The target is the molybdopterin biosynthesis protein MoeB from Alienimonas, possibly just one domain of it, and the binder is an antibody Fv. All structures and binding effects here are computed, and none has been measured.

Target: MTPALVLLALVPMPAPPAADTPTPRGHTTAEPAQIAVWVNAGTATLVDVRETDEWEDGHLRAATLVPLSELGAKTNDPAWVADLKRRVPTDRPVYTHCKSGGRCVMAAEPLRELGYDVRPMKEGYVDLLAAGYERDEN

Starting design: VH: QVQLVQSGAEVKKPGSSVKVSCKTSGGTFDDYFINWVRQAPGQGPEWMGRVLTDDDFTNYAQKFQGRITITADKSTSTAYMELSSLTSEDTAIYYCARDSMMSPESSLDYWGQGTLVTVSS VL: QSVLTQPPSASGTPGQRVTISCSGSSSNTGLKYPNWYQHLPGTAPKLLMSSDGSRASGVPARFSGSKSGTSASLAISGLRSEDEADYYCASSGYIGFIVVFGGGTKLTVL

Here is the predicted structure of the unmutated complex.
């Protein structure tokens, strides 16, 4: 009677692989649906690197906004870095997305310099909506 | 073989604008930055900005912010650079150059032939 | 603005080894290992060394690059008269996501 409940209790939290296997262009090969599982489980963080005006026009509910312009301008500001690390934990992979997959790769360098395990997604905002990610209904 | 082919030389009056084209042939246009670099007489090259061909993201040198517009047209595999409020200091050869967005090891591997822009009254 | 500094000129005789330096103007610029370009007047610059330190296709093995501290160097061994040209370093960095060119080095082969 209880053995099935004990077996379910022993299943580990779904988590990303310890090492990414990126494409030559630097994008993760993980599927969007699997990434959503890890983000919802709290074992990965989803970061939107688009600019504030794009975010305000529509964004994914599960994402945290970290504009590429701020990554380019503010990584030597300790207060900004401290705030970033409060919002985006350093102890789990960061999956970045943008409009079309280019800017999320650009964002990887400054984020990796700050100690993040960054895994850029090739899927943009519209692709992720089509894959079943929820839009935030502000 | 990838080639970047630019529009022809231009003579412009001070205060006007110029728009230079850069067509990619013999390879893919997608997933690249098209950079614009100019070289004035007696000067080293000066990076002006770039466009990411997939999503039209642009990134400009501070010196040109407010007078430069760089665009990409995927349907024609062509990038454009427009520079407004021209002065004689803008007389230069303007180059387009391609790089991959694929990490810090990318380089400007293919260059256009250059477009001479002369600004004189 | 961030600047890559190069000596304005360099010279050597055929067969010699010449080095051309490239150094960043500020700490904390985020600059990567620079690219190197050879520029013959009247033509477009040609990529010589990639940012990963590899030679571009068709570049002879006598061209090599190195990085040390805040500097990078291009070395040309077995110098030949056809190596007489302008040489530029360029780098990109994540601060501002800009590309920076050095002022250039005119190499004369004596």
């Amino acid at each position: 009677m209880t053995p099935a409940l004990v077996l379910l209790a022993l299943v580990p939290m779904p988590a990303p692989p310890a090492a990414d296997t990126p494409t030559p262009r630097g994008h993760t090969t993980a599927e969007p649906a699997q990434i959503a599982v890890w983000v919802n489980a709290g074992t990965a963080t989803l970061v939107d690197v688009r600019e504030t005006d794009e975010w305000e026009d529509g964004h994914l509910r599960a994402a945290t906004l970290v504009p590429l312009s701020e990554l380019g301008a503010k990584t030597n500001d300790p207060a900004w870095v401290a705030d970033l690390k409060r919002r985006v934990p350093t102890d789990r992979p960061v999956y970045t997305h943008c409009k079309s997959g280019g800017r999320c790769v650009m964002a990887a360098e400054p984020l990796r310099e700050l100690g993040y395990d960054v895994r850029p997604m090739k899927e943009g905002y519209v692709d992720l909506l089509a894959a079943g990610y929820e839009r935030d209904e502000n | 073989q990838v080639q970047l082919v630019q529009s022809g030389a231009e003579v412009k009056k001070p205060g006007s604008s110029v728009k230079v084209s850069c067509k990619t042939s013999g390879g893919t246009f997608d997933d690249y930055f098209i950079n614009w670099v100019r070289q004035a007489p007696g000067q080293g090259p000066e990076w002006m900005g770039r466009v990411l061909t997939d999503d039209d993201f642009t990134n400009y040198a501070q010196k040109f912010q407010g007078r430069i517009t760089i665009t990409a047209d995927k349907s024609t595999s062509t990038a454009y650079m427009e520079l407004s409020s021209l002065t004689s200091e803008d007389t230069a050869i303007y180059y387009c150059a391609r790089d991959s967005m694929m990490s810090p090891e990318s380089s400007l591997d293919y260059w256009g032939q250059g477009t001479l822009v002369t600004v004189s009254s | 603005q961030s600047v890559l500094t190069q000596p304005p000129s360099a010279s050597g005789t055929p067969g010699q080894r010449v080095t051309i330096s490239c150094s960043g103007s500020s700490s904390n610029t985020g600059l990567k290992y620079p690219n190197w370009y050879q520029h013959l007047p009247g033509t477009a610059p040609k990529l010589l060394m990639s940012s990963d330190g590899s030679r571009a296709s068709g570049v002879p093995a006598r061209f090599s690059g190195s990085k040390s501290g805040t500097s990078a160097s291009l070395a040309i061994s077995g110098l030949r008269s056809e190596d007489e040209a302008d040489y530029y370093c360029a780098s990109s960095g994540y601060i501002g996501f800009i590309v920076v060119f050095g002022g250039g080095t005119k190499l004369t082969v004596l």

Numbering runs sequentially along each chain. Binder residues are marked HC (heavy chain) or LC (light chain); unmarked residues belong to the target.

At the start, HC F33, HC F57 and LC F97 gather around M106 on a target helix, and the last two also reach L68 on another helical stretch. HC L52 and HC M101 lie against G102, and HC M102 meets the loop residue R25. HC D55 forms a salt bridge with R103, as LC K32 does with E109. LC Y94 covers E109, P110 and E113.

Q: Is the mutant with HC R50D, LC Y94M and LC F97Q worse at binding than the starting design?

A: Yes, it is predicted to be far worse. In CDR-L3, LC M94 keeps only P110, and polar LC Q97 gives up the phenylalanine's contacts with L68, G72, M106 and P110. HC D50 in CDR-H2 loses a faint touch on M106, and the binder repositions. Losing aromatic cover of a largely nonpolar surface is a plausible cause, though no mutation is isolated.

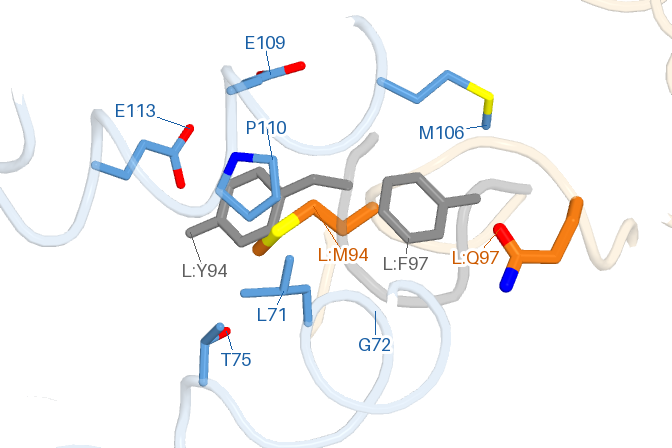
LC Y94M and LC F97Q near M106, E109 and P110, with old side chains gray, new ones orange and target residues blue. Each close-up shows one of several predicted models, with close polar atoms joined by dashes; the discussion ignores those that don't recur across predictions.

Q: Is the combination HC L52Q, HC D54Y and HC F57T something I'd regret ordering?

A: Probably; predicted binding gets far worse. This CDR-H2 mutant cannot be placed reliably, so its contacts are unknown. It removes the leucine against G102, the aspartate near S100 and the ring spanning L68, R103 and M106. Any of these losses might matter.

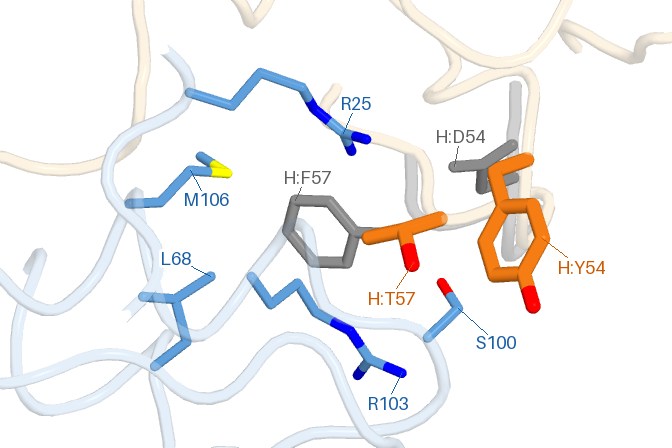
HC F57T and HC D54Y, overlaid on the earlier pose, near L68, S100 and M106.

Q: Would HC D31E, HC L52I and LC F97S leave the Fv binding any differently?

A: Yes, far more weakly in the prediction. HC E31 in CDR-H1 settles against R25, but HC I52 leaves G102 and only grazes R103 and M106. Little LC S97 reaches just G72. As the binder moves, HC F57 also loses M106, suggesting that the hydrophobic cluster comes apart.

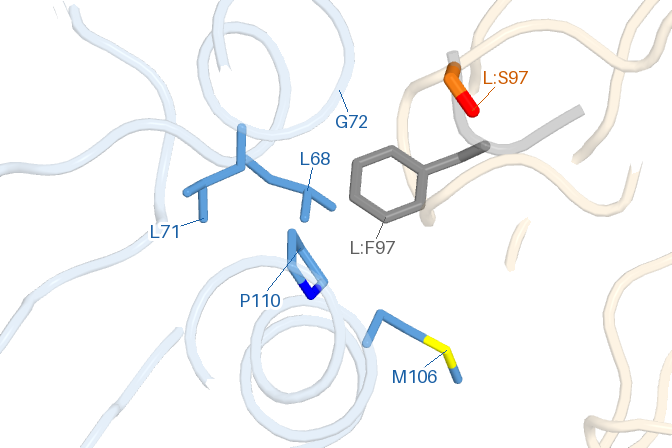
LC F97S near L68, G72, M106 and P110.

Q: Does the LC F97L mutant hold the target more tightly?

A: Seemingly not; its modelled grip loosens. Leucine touches L68 and S69 but misses G72, M106 and P110, and the altered pose takes HC F57 off M106. Hydrophobicity alone appears insufficient here: the ring's breadth probably helps it span the helical surfaces.

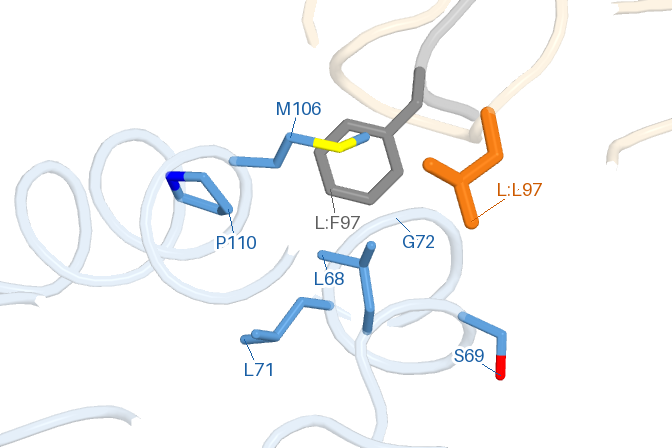
LC F97L near L68, S69 and M106.

Q: Is LC F97Y worse at binding than the running best?

A: Yes, far worse by prediction. Tyrosine keeps L68, G72 and M106 but loses P110, and LC K32 no longer rests against E109. The added hydroxyl may be awkward in this nonpolar spot, but the contacts do not explain so large a drop.

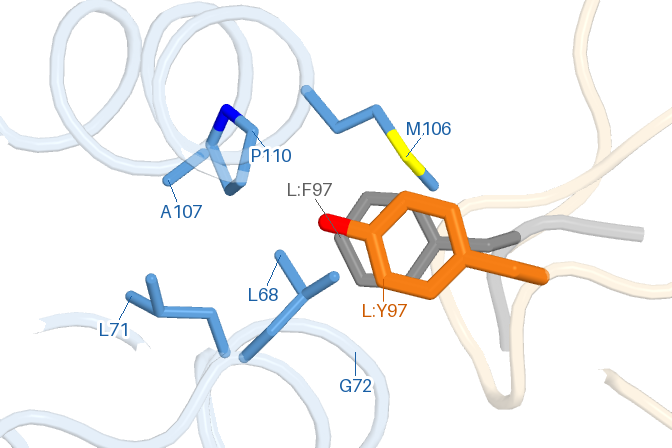
LC F97Y near L68, G72, M106 and P110.

Q: Would I regret ordering HC D55R, HC P104Q and LC N28D together?

A: Probably; binding is expected to fall sharply, and no dependable pose emerges. HC P104 in CDR-H3 and LC N28 in CDR-L1 only skim E109 and N76, respectively. HC D55, however, hydrogen-bonds to S100 and pairs with R103. Putting a positive charge beside K99 and R103 is the likeliest culprit.

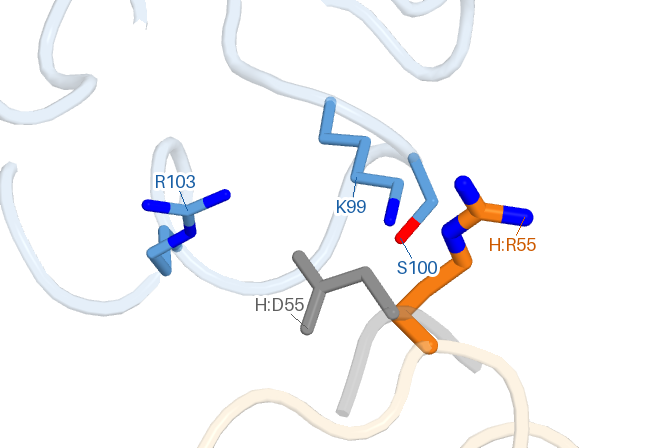
HC D55R, overlaid on the earlier pose, near K99, S100 and R103.

Q: Would HC D31A, HC F57T and LC Y94F change how the Fv binds?

A: Yes, it is predicted to bind far more weakly, again without a trustworthy placement. The mutations remove an acid near R25, the ring over L68 and M106, and the hydroxyl from the ring beside E109 and E113. HC F57T has now appeared in two badly weakened mutants, though never alone.

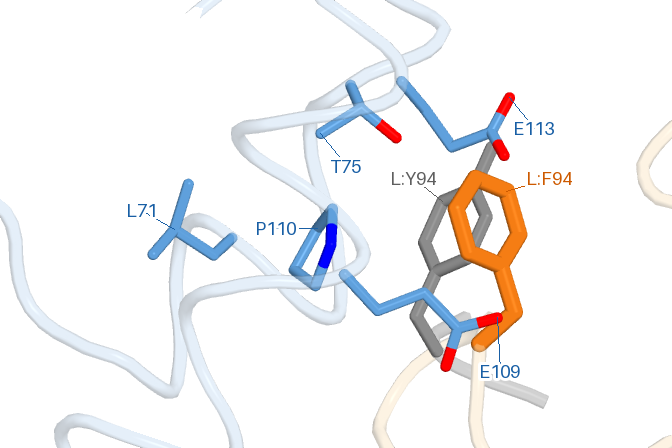
LC Y94F near E109, P110 and E113.

Q: Does HC D31E alone give a tighter hold?

A: Seemingly not; the computed grip stays similar. Aspartate only brushes R25, while the longer glutamate gains a salt bridge and a backbone hydrogen bond with it. Those gains may be offset by the cost of shedding water. The starting design remains the running best.

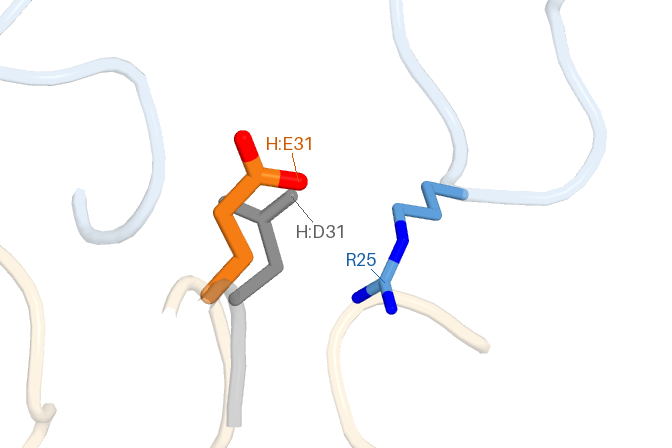
HC D31E beside R25.

Q: Is the mutant with HC F33L, HC F57W and LC Y94R worse at binding than the running best?

A: No, it is predicted to be better, and all three mutations carry forward. HC L33 in CDR-H1 still touches M106. HC W57 keeps L68, R103 and M106 and adds a hydrogen bond to E51, which an indole can donate and a phenyl ring cannot. LC R94 forms salt bridges with the acidic E109 and E113. HC D54 also gains hydrogen bonds to S100 and the G102 backbone. The credit cannot be divided among the mutations.

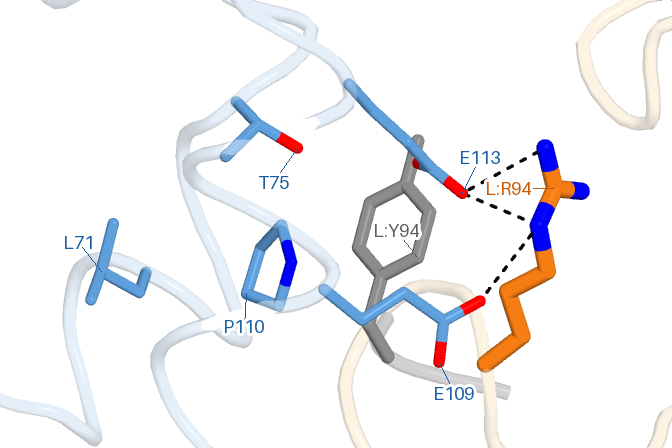
LC Y94R near E109, P110 and E113.

Q: Are HC D30S, HC D54S and LC R94N, together, something I'd regret ordering?

A: Probably; modelled binding gets worse. HC S30 in CDR-H1 loses a marginal contact with R25. HC S54 gives up a salt bridge to R25 and the hydrogen bonds to S100 and G102, while LC N94 forfeits the bridges to E109 and E113. Charge pairing probably matters on at least one side.

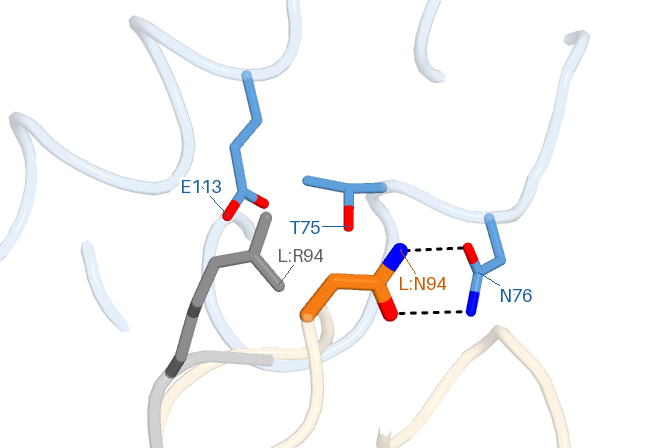
LC R94N near T75, N76 and E113, with the old binder overlaid on the new pose.

Q: Would HC D30Q, HC W57N and HC M101Y bind any differently from the running best?

A: No, essentially no differently in the prediction, and they are not kept. HC Q30 makes no lasting contact, and HC N57 retains only R103. HC Y101 in CDR-H3 covers G102, V105 and M106, as methionine does. The tyrosine might compensate for the lost tryptophan, but the contacts leave this tolerance unexplained.

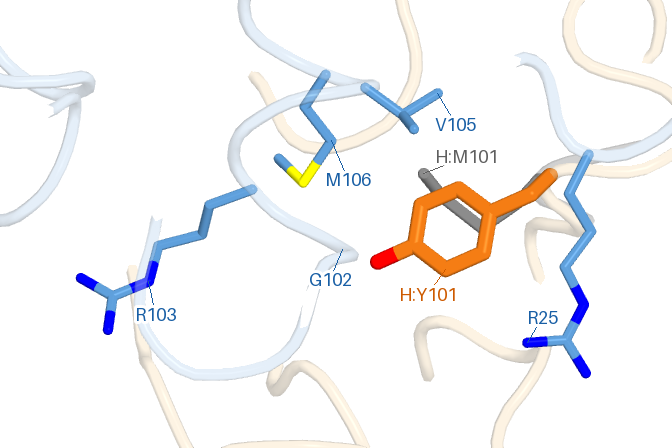
HC M101Y near G102, V105 and M106.

Q: Does the HC D31W mutant hold on more tightly?

A: Seemingly yes; predicted binding improves, making this the running best. HC D31 has only a salt bridge with R25 at this stage, whereas tryptophan lies across R25, H27, G101, G102 and V105. Glycines have no side chain, which probably lets the flat ring approach closely. Neighbouring HC D30 takes over the pairing with R25.

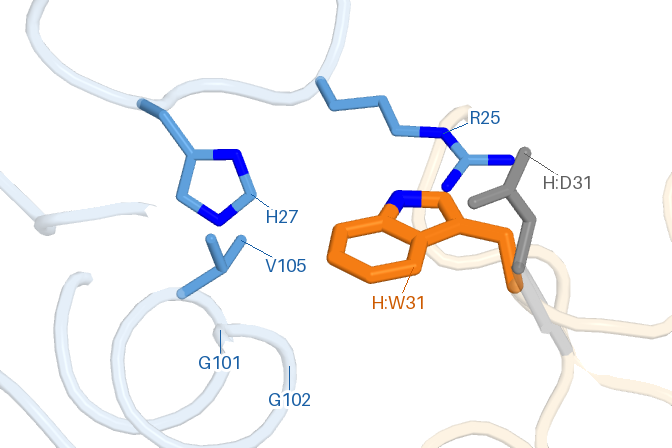
HC D31W near R25, H27, G101, G102 and V105.

Q: Is HC W57S worse at binding than the running best?

A: Yes, it is computed to be worse. Serine keeps R103 but loses L68, M106 and the hydrogen bond to E51, and LC F97 slips off L71. The indole therefore seems useful here, although the earlier mutant containing HC W57N shows that it can be spared in some settings.

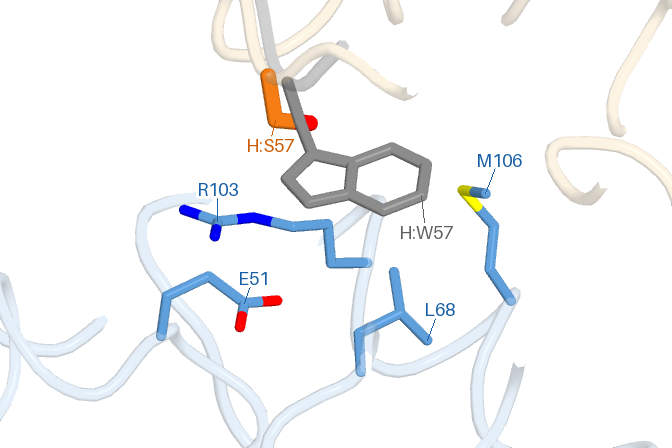
HC W57S near E51, L68, R103 and M106.

Q: Would I regret ordering HC D54N, LC R94Q and LC F97L?

A: Probably; predicted binding drops steeply. HC N54 still hydrogen-bonds to S100 but loses G102. LC Q94 moves from E109 to G72 and T75, and LC L97 leaves L71 and G72, merely grazing M106. LC F97L already hurts alone in the starting design, and removing two charges may add to the damage.

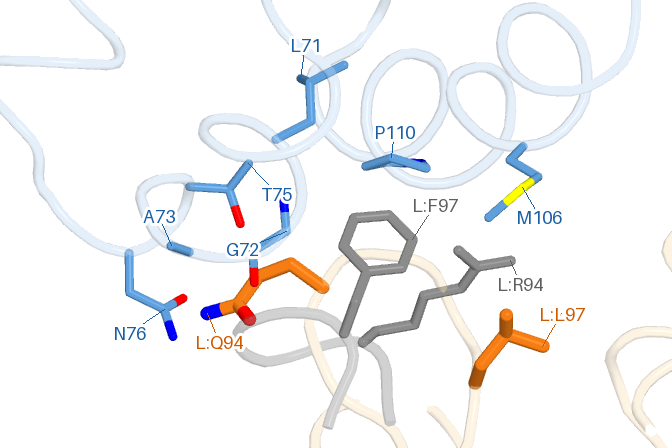
LC R94Q and LC F97L near L71, G72, T75 and M106.

Q: Would HC W31D, HC D55S and HC M102L leave the Fv binding any differently?

A: Yes, far more weakly according to the model. HC D31 regains its salt bridge with R25, but the ring's wider coverage goes, as does the HC D30 bridge. HC S55 loses K99 and R103, and HC L102 in CDR-H3 keeps R25 but not P24. Undoing the helpful tryptophan likely explains part of the fall.

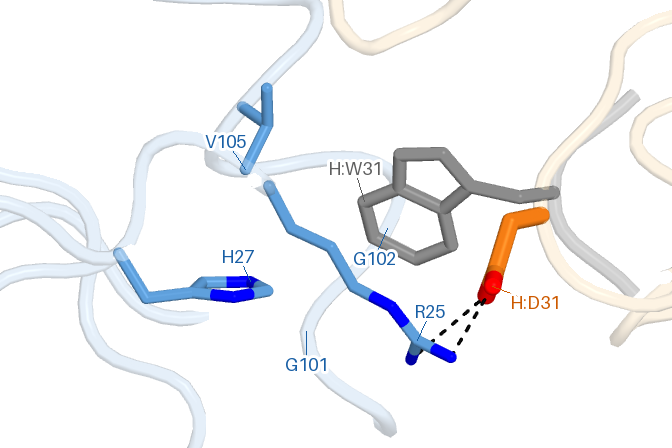
HC W31D near R25, H27, G101, G102 and V105.

The best design overall carries HC D31W, HC F33L, HC F57W and LC Y94R. It is predicted to bind far better than the start, with a confidently modelled interface.

Final design: VH: QVQLVQSGAEVKKPGSSVKVSCKTSGGTFDWYLINWVRQAPGQGPEWMGRVLTDDDWTNYAQKFQGRITITADKSTSTAYMELSSLTSEDTAIYYCARDSMMSPESSLDYWGQGTLVTVSS VL: QSVLTQPPSASGTPGQRVTISCSGSSSNTGLKYPNWYQHLPGTAPKLLMSSDGSRASGVPARFSGSKSGTSASLAISGLRSEDEADYYCASSGRIGFIVVFGGGTKLTVL

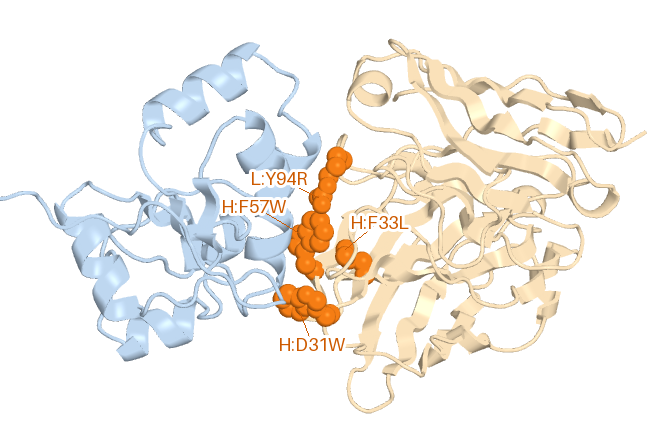
The final complex, target pale blue and binder pale orange, with side chains that differ from the start as orange spheres.

For this target, the predictions favor broad rings on the nonpolar surfaces and complementary charges around them. The clearest preferences are tryptophan at HC 31, across R25, H27 and the G101–G102 turn, and phenylalanine at LC 97, beside L71 and G72. Tryptophan at HC 57 suits L68, R103 and M106 while bonding to E51, and nonpolar side chains at HC 33, HC 52 and HC 101 complete the cover of M106.

With less certainty, since these positions change only in combinations, the predictions favor aspartates at HC 54 and HC 55 facing the K99–R103 stretch, and arginine at LC 94 facing E109. They argue against replacing LC F97, even with leucine or tyrosine, against serine at HC 57 and, tentatively, against positive charge at HC 55. An extra salt bridge to R25 alone brings no predicted gain.